# Fitting a helical minibinder to a HicB-like antitoxin

How can a binder cover exposed nonpolar side chains without stranding the charges beside them? This site on a bacterial HicB-like antitoxin domain-containing protein poses that problem, with small hydrophobic residues on its strands and a methionine among acidic residues on a neighbouring helix.

Target: MRYTIIIEHGPENFSAYAPDFPGCVAAANTERETLALMKEALEMHIEDMRERGEPIPQPSEIREVEVAA

Starting binder: MSEEERILEELLEEFEGILNELAAAIEDGSEESMDELYSELFDVYTDLSQFLARQAFENPEYRDYYLRIFKETRKAKIKIKRAFRKAKKALQ

Structure prediction before any mutation:
Amino acid sequence: MRYTIIIEHGPENFSAYAPDFPGCVAAANTERETLALMKEALEMHIEDMRERGEPIPQPSEIREVEVAA
Amino acid sequence: MSEEERILEELLEEFEGILNELAAAIEDGSEESMDELYSELFDVYTDLSQFLARQAFENPEYRDYYLRIFKETRKAKIKIKRAFRKAKKALQ
Repeated sequence: MRYTIIIEHGPENFSAYAPDFPGCVAAANTERETLALMKEALEMHIEDMRERGEPIPQPSEIREVEVAA
Repeated sequence: MSEEERILEELLEEFEGILNELAAAIEDGSEESMDELYSELFDVYTDLSQFLARQAFENPEYRDYYLRIFKETRKAKIKIKRAFRKAKKALQ
């Protein structure tokens, strides 16, 4: 199953979160490491939700809109 | 002590306390205590990891400090999760 990840780019660091899983995060000095940690964090977070008896959300749909800038 | 250091100290104390209690519940084989403590661990770890990631992102000069703690707490969470799952299987 595929879930969306948002990458935040800082000057010398990266963080990631998943819109479908509030509180599931990763951070590291490189994008590659951050993505790897985020995958592991999602897997652990989902397993933990199952242990708590919580339903696993379906992946959110991604849409884009044009705004005036 | 800064507000951020105070928040971190409180979260770490709670995290470590729950880890110790959960380890004891695993040794005792008390399934109800294990489930309750694991649920508490989930909430505290989620708050702790969010705080650490945000601090590392927002404070470049303290990035390595917060990332080191983030990595260490993540390792502790993985370790206790493995022990928890093994103990739960043994109770089936």

All structures are predictions, and every statement about binding is inferred from them, with nothing measured. Mutations are always in the 92-residue binder, and the residues they contact are the target's. Each mutant is built on and compared with the working design, the best so far.

## The acidic helix and the strands

Q: Binder Lys77 lies against target Met44 and pairs with Asp48, while Arg85 pairs with Glu47. What follows from K77R and R85H?

A: Predicted binding is weaker. Arg77 keeps both contacts, but His85 offers Glu47 and Glu51 hydrogen bonds in place of a salt bridge, so the lost charge is the likelier cause.

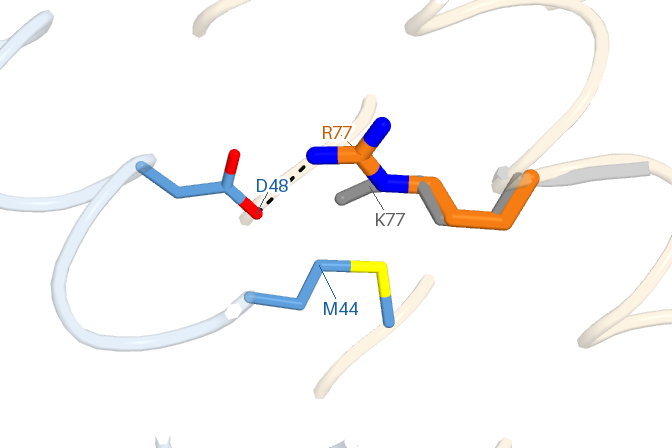
K77R near target Met44 and Asp48, with the old side chain gray, the new one orange and the target's residues blue. Only one of the repeated predictions is pictured each time, with dashes for its possible hydrogen bonds; some don't hold up in repeat predictions, and the text doesn't count them.

Q: Lys77 pairs with Asp48, Phe84 rests on Glu51, and Lys88 grazes Glu51. How do K77Y, F84V and K88D fare?

A: This mutant is expected to be a much weaker binder. Tyr77 hydrogen-bonds to Asp48, while Val84 and Asp88 find no steady partner. Making the binder more negative beside an acidic helix probably costs attraction.

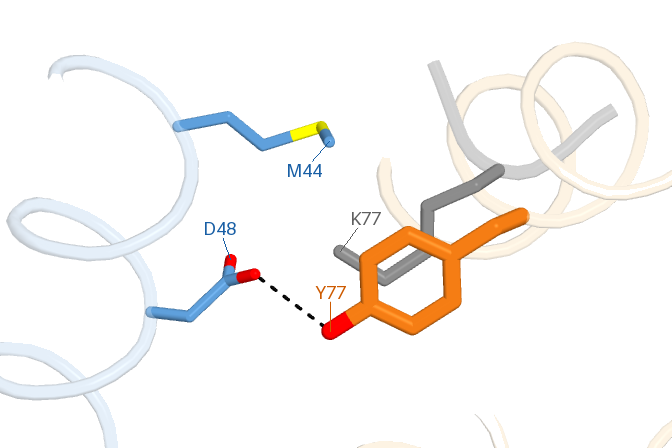
K77Y beside target Met44 and Asp48.

Q: Phe57 covers target Glu8, His9, Gly10 and Ser15, Leu67 touches Ala27 and Ala28, and Lys71 has no steady partner. What about F57R, L67F and K71Q?

A: The mutations are expected to help, and all three enter the working design. Arg57 pairs with Glu8, Phe67 lies over Ser15 and Ala27, and Gln71 hydrogen-bonds to the Ala27 backbone. Each plausibly suits this partly polar surface, but their shares cannot be separated.

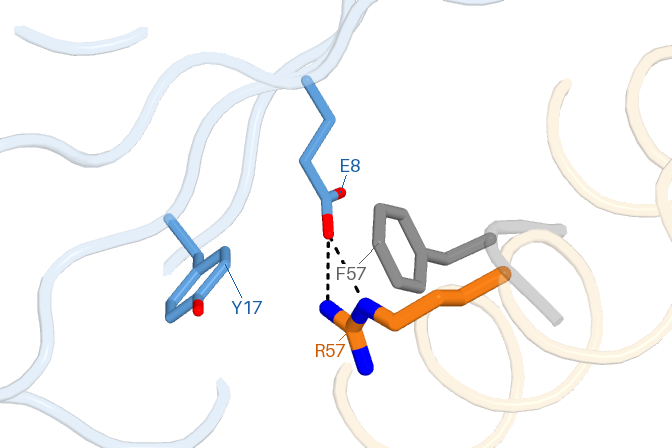
F57R near target Glu8 and Tyr17, with the old binder laid onto the new pose.

Q: Tyr38 hydrogen-bonds to Asp48, and Lys81 touches Met44 while pairing with Glu47 and Asp48. What do Y38M and K81H do?

A: Predicted binding is far weaker. No reliable pose emerges, so the new contacts are unknown, though removing two partners of Asp48 together may be too much.

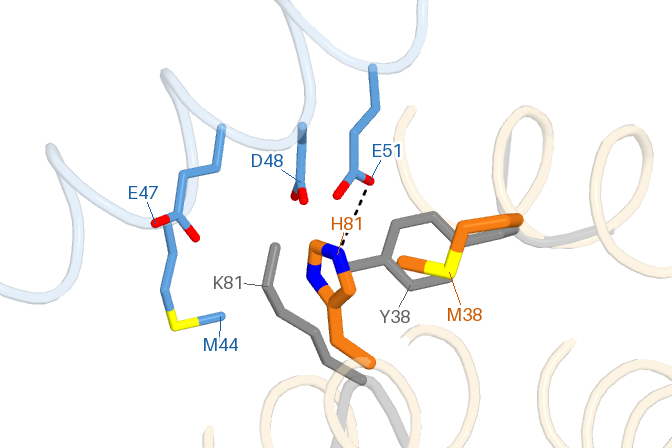
K81H and Y38M with target Met44, Glu47, Asp48 and Glu51.

Q: Thr46 skims Pro22, Gly23 and His45. Arg63 hydrogen-bonds to Asn13 and Ser15, and Asp64 to Asn13, close to the like charge of Glu12. How do T46E, R63K and D64F compare?

A: They are expected to hurt. Lys63 pairs with Glu8, Phe64 covers Asn13, Ala27 and Ala28, and Glu46 only brushes His45. The pose shifts and binder Tyr38 loses Asp48, which may outweigh the local gains.

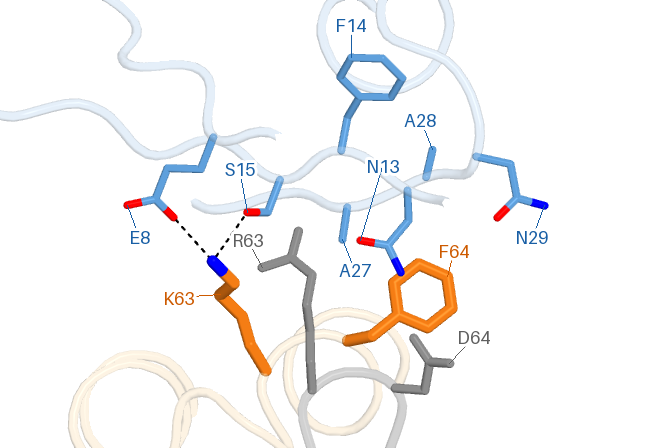
R63K and D64F near target Glu8, Asn13, Ser15, Ala27 and Ala28.

Q: Lys77 pairs with Asp48, and Lys81 with both Glu47 and Asp48. What is the effect of K77R with K81R?

A: Predicted binding is about the same, and the lysines stay. The arginines form the same salt bridges, suggesting that either cation serves here.

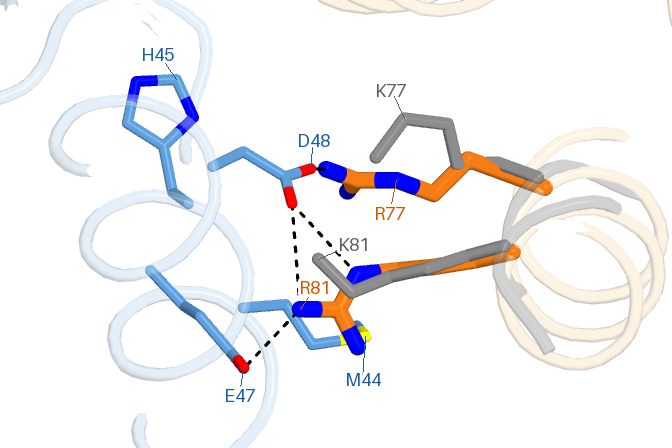
K81R and K77R facing target Met44, His45, Glu47 and Asp48.

## The central patch and its borders

Q: Tyr38 bonds to Asp48, and Phe70 sits on Val25 and Ala26. What happens with Y38L and F70S?

A: The mutant is expected to be a weaker binder. Leu38 has no lasting contact, Ser70 hardly reaches Gly23 and Val25, and the pose moves. Losing the hydrogen bond, the nonpolar cover or both could explain it.

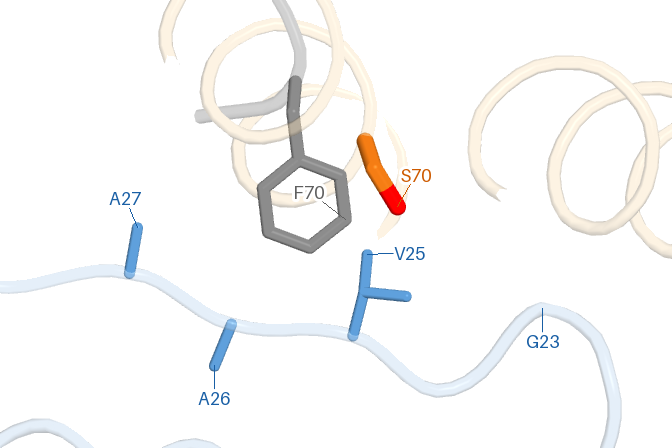
F70S over target Gly23, Val25, Ala26 and Ala27.

Q: Phe70 covers Val25 and Ala26, while Arg85 pairs with Glu47 and Glu51. Where do F70I and R85K lead?

A: Predicted binding is stronger, and both are carried forward. Ile70 contacts Val25, Lys85 keeps both salt bridges, and binder Ala53 and Arg74 gain contacts with Val25 and Leu37, respectively. A smaller hydrophobe may let the helices settle closer, although neither mutation is tested alone.

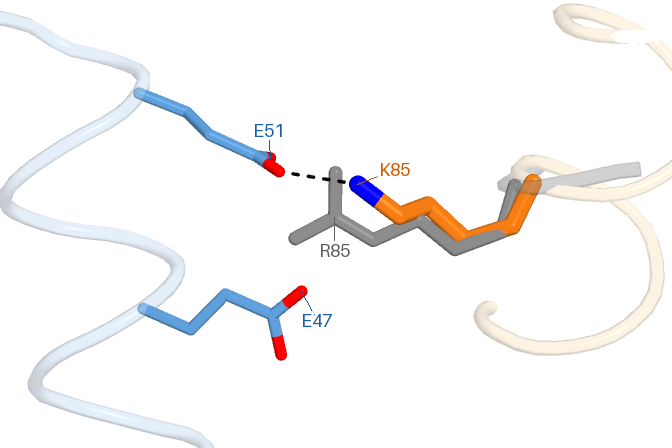
R85K beside target Glu47 and Glu51.

Q: Ser49 lies against Gly23, and Lys77 pairs with Asp48. What comes of S49P and K77N?

A: They are expected to hurt badly. Pro49 only grazes Gly23 and Val25, Asn77 scarcely reaches Met44, and binder Lys81 loses its bridge to Glu47. Proline may distort the helix, while asparagine is short and uncharged.

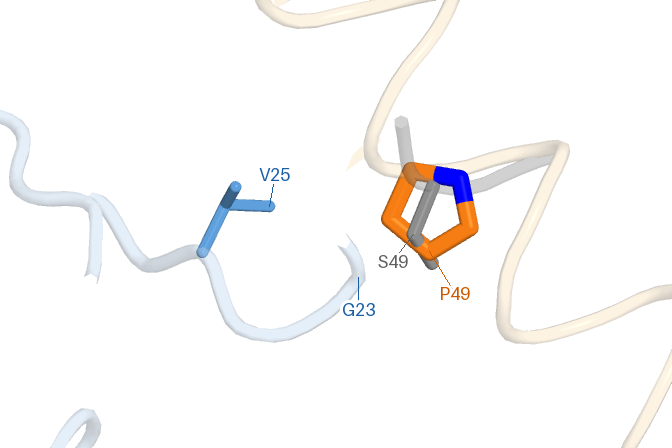
S49P near target Gly23 and Val25.

Q: Glu36 has no steady partner, Thr46 touches His45, and Arg74 contacts Leu37 and Ala41 while pairing with Glu40. How do E36R, T46V and R74L fare?

A: This mutant is expected to be a stronger binder and becomes the working design. Leu74 nestles against Ala26 and Ala41, Val46 makes only glancing contacts, and Arg36 makes no steady ones. Nonpolar packing may repay the lost salt bridge, though Arg36 could also contribute by offsetting the binder's negative charge.

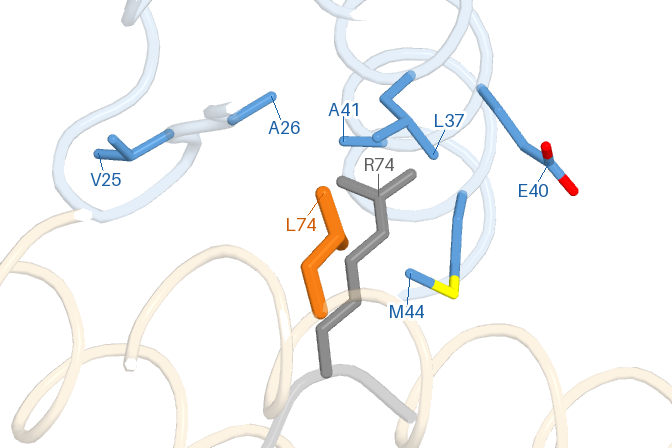
R74L among target Val25, Ala26, Leu37, Glu40, Ala41 and Met44.

Q: Gln50 rests on Pro22 and Gly23, Ile70 on Val25 and Ala26, and Lys85 pairs with Glu47. What about Q50W, I70Y and K85Y?

A: Predicted binding is much weaker, and the complex cannot be modelled with confidence. Crowding by the rings or the lost charge could be responsible, but there are no contacts to decide between them.

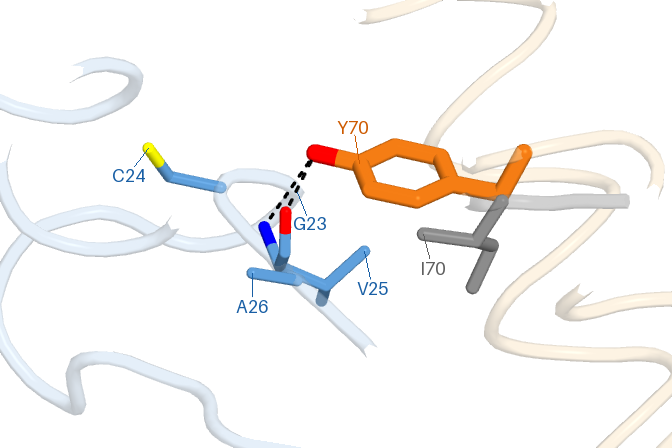
I70Y by target Gly23, Cys24, Val25 and Ala26.

## Around Met44 and the Glu12 loop

Q: Lys77 and Lys81 both touch Met44 and pair with Asp48, and Lys81 also meets Glu47 and Glu51. What do K77F and K81H do?

A: A weaker binder is expected. Both rings contact Met44, but the salt bridges vanish and binder Tyr38 loses Asp48. Covering the methionine apparently cannot make up for leaving that acid unpaired.

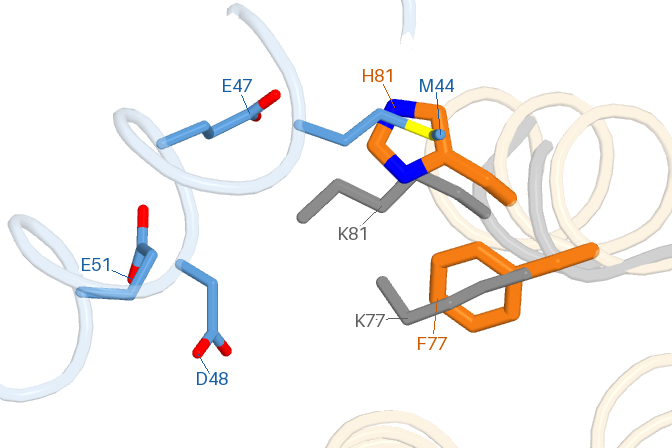
K81H and K77F with target Met44, Glu47, Asp48 and Glu51.

Q: Tyr38 and Lys77 both engage Asp48, and Ser49 touches Gly23. What results from Y38K, S49N and K77F?

A: The combination is expected to hurt. Lys38 pairs with Glu47 and Glu51, Asn49 hydrogen-bonds to the Gly23 backbone, and Phe77 keeps only Met44. Asp48 again loses two partners, which the new bonds seem not to offset.

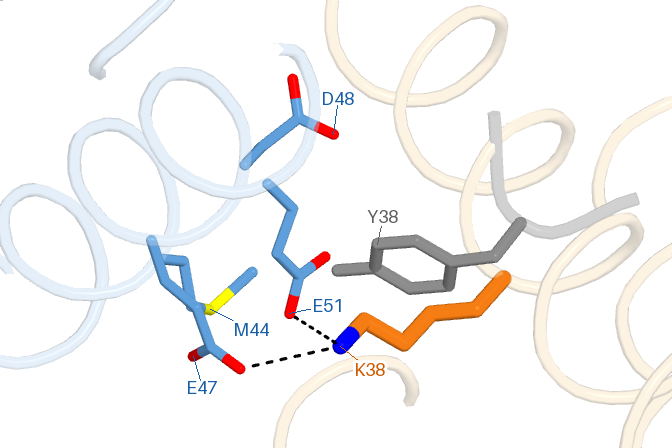
Y38K near target Met44, Glu47, Asp48 and Glu51.

Q: Gly29 and Phe84 have no steady partners, while Asp64 bonds to the Glu12 backbone and Asn13, close to Glu12's charge. How do G29K, D64N and F84Y compare?

A: Predicted binding is essentially unchanged, so none is kept. Asn64 hydrogen-bonds to Glu12 and Asn13, Tyr84 brushes Glu51, and Lys29 stays unengaged. Any relief from repulsion may be cancelled as binder Arg63, Phe67 and Gln71 lose strand contacts.

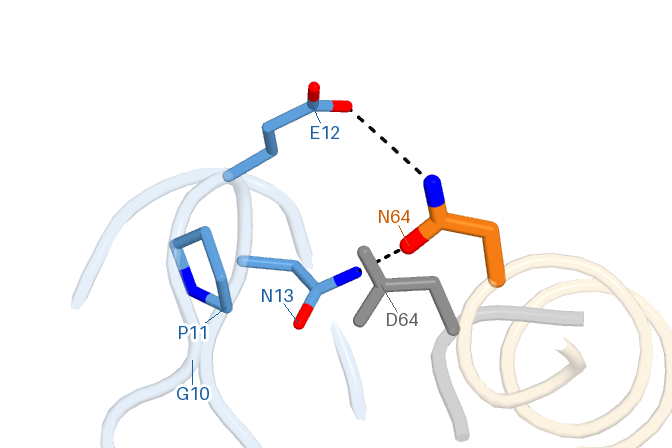
D64N beside target Gly10, Pro11, Glu12 and Asn13.

Q: Asp64 contacts Glu12 and Asn13, Lys77 pairs with Asp48, and Lys85 with Glu47. What follows from D64N, K77Y and K85L?

A: Predicted binding is weaker. Asn64 bonds to Asn13, Tyr77 hydrogen-bonds to Asp48, and Leu85 hardly meets Glu47. Since D64N is tolerated in the previous mutant, the lost salt bridges are the likelier cause.

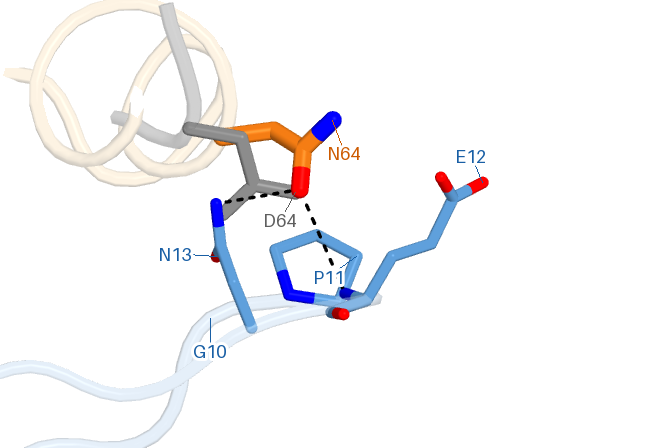
D64N at the target loop of Gly10, Pro11, Glu12 and Asn13.

Q: Ser49 touches Gly23, and Lys81 contacts Met44 and Glu47 while pairing with Asp48 and Glu51. What about S49N with K81H?

A: They are expected neither to help nor to hurt, and the working design stands. Asn49 bonds to the Gly23 backbone and touches Val25, while His81 keeps only Met44. Either Asn49 compensates, or this charge is dispensable while binder Tyr38 and Lys77 remain.

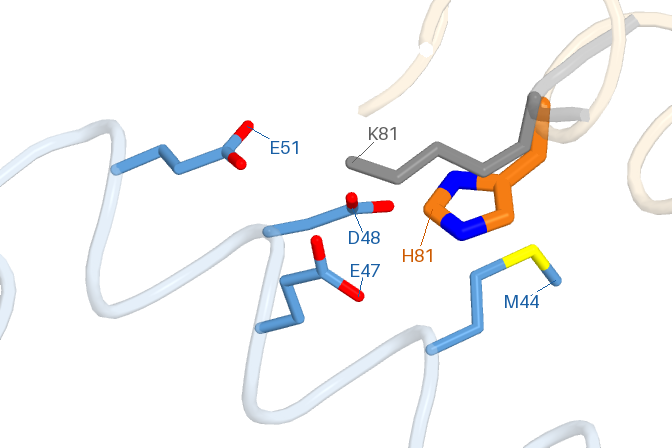
K81H facing target Met44, Glu47, Asp48 and Glu51.

Q: Glu31 has no steady partner, Gln71 lies on Ala27 and Ala28, and Lys81 pairs with Asp48 and Glu51. How do E31L, Q71K and K81R fare?

A: The mutant is expected to be a weaker binder. Leu31 remains unengaged, Arg81 pairs with Glu47 and Asp48, and Lys71 only skims Ala27, while binder Asp64 loses loop contacts. K81R is tolerated earlier, so suspicion falls on Q71K, though E31L is not ruled out.

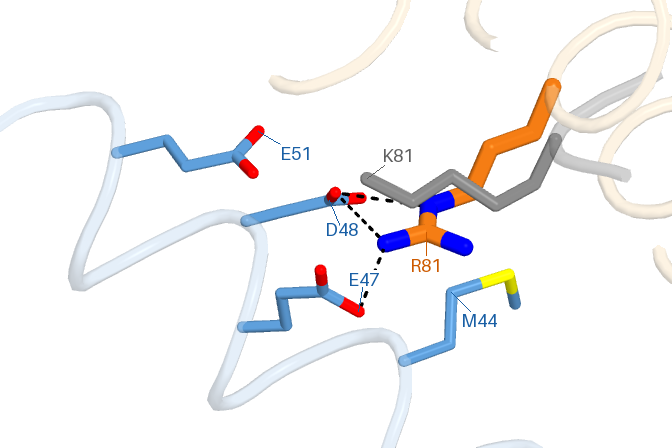
K81R next to target Met44, Glu47, Asp48 and Glu51.

## The whole interface

The best design carries E36R, T46V, F57R, L67F, F70I, Q71 in place of lysine (K71Q), R74L and R85K. Its interface is modelled with confidence, and its predicted binding is far stronger than that of the starting binder.

Final binder: MSEEERILEELLEEFEGILNELAAAIEDGSEESMDRLYSELFDVYVDLSQFLARQARENPEYRDYYFRIIQETLKAKIKIKRAFKKAKKALQ

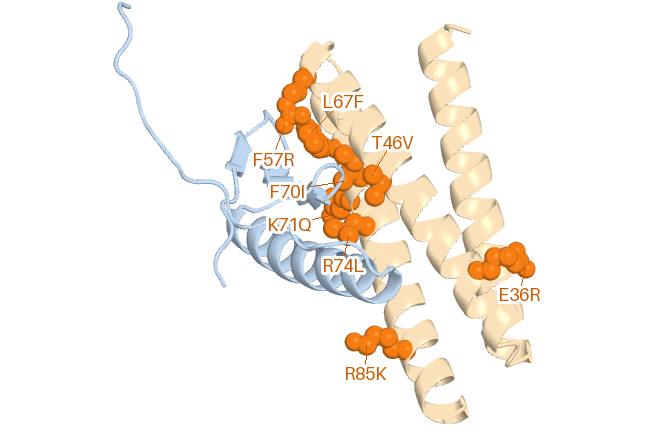
The whole final complex, with the target pale blue, the binder pale orange and the side chains that differ from the start as orange spheres.

The predictions favor nonpolar cover over target Val25, Ala26, Ala27 and Ala41, supplied by binder Phe67, Ile70 and Leu74, with neutral Gln71 alongside. Binder Arg63 and Asp64 hydrogen-bond around target Asn13, and at the other end binder Phe42 and Asp43 engage target Arg52.

Along the target's acidic helix, they favor Tyr38 as a hydrogen-bond donor to Asp48 and long cations at binder positions 77 and 85. Position 81 appears more forgiving. Every mutant that replaces Tyr38 or removes the charge at 77 or 85 has weaker predicted binding, although each carries other mutations too. With the same caution, the predictions argue against proline at 49, serine or tyrosine at 70, and stripping several partners from target Asp48 at once.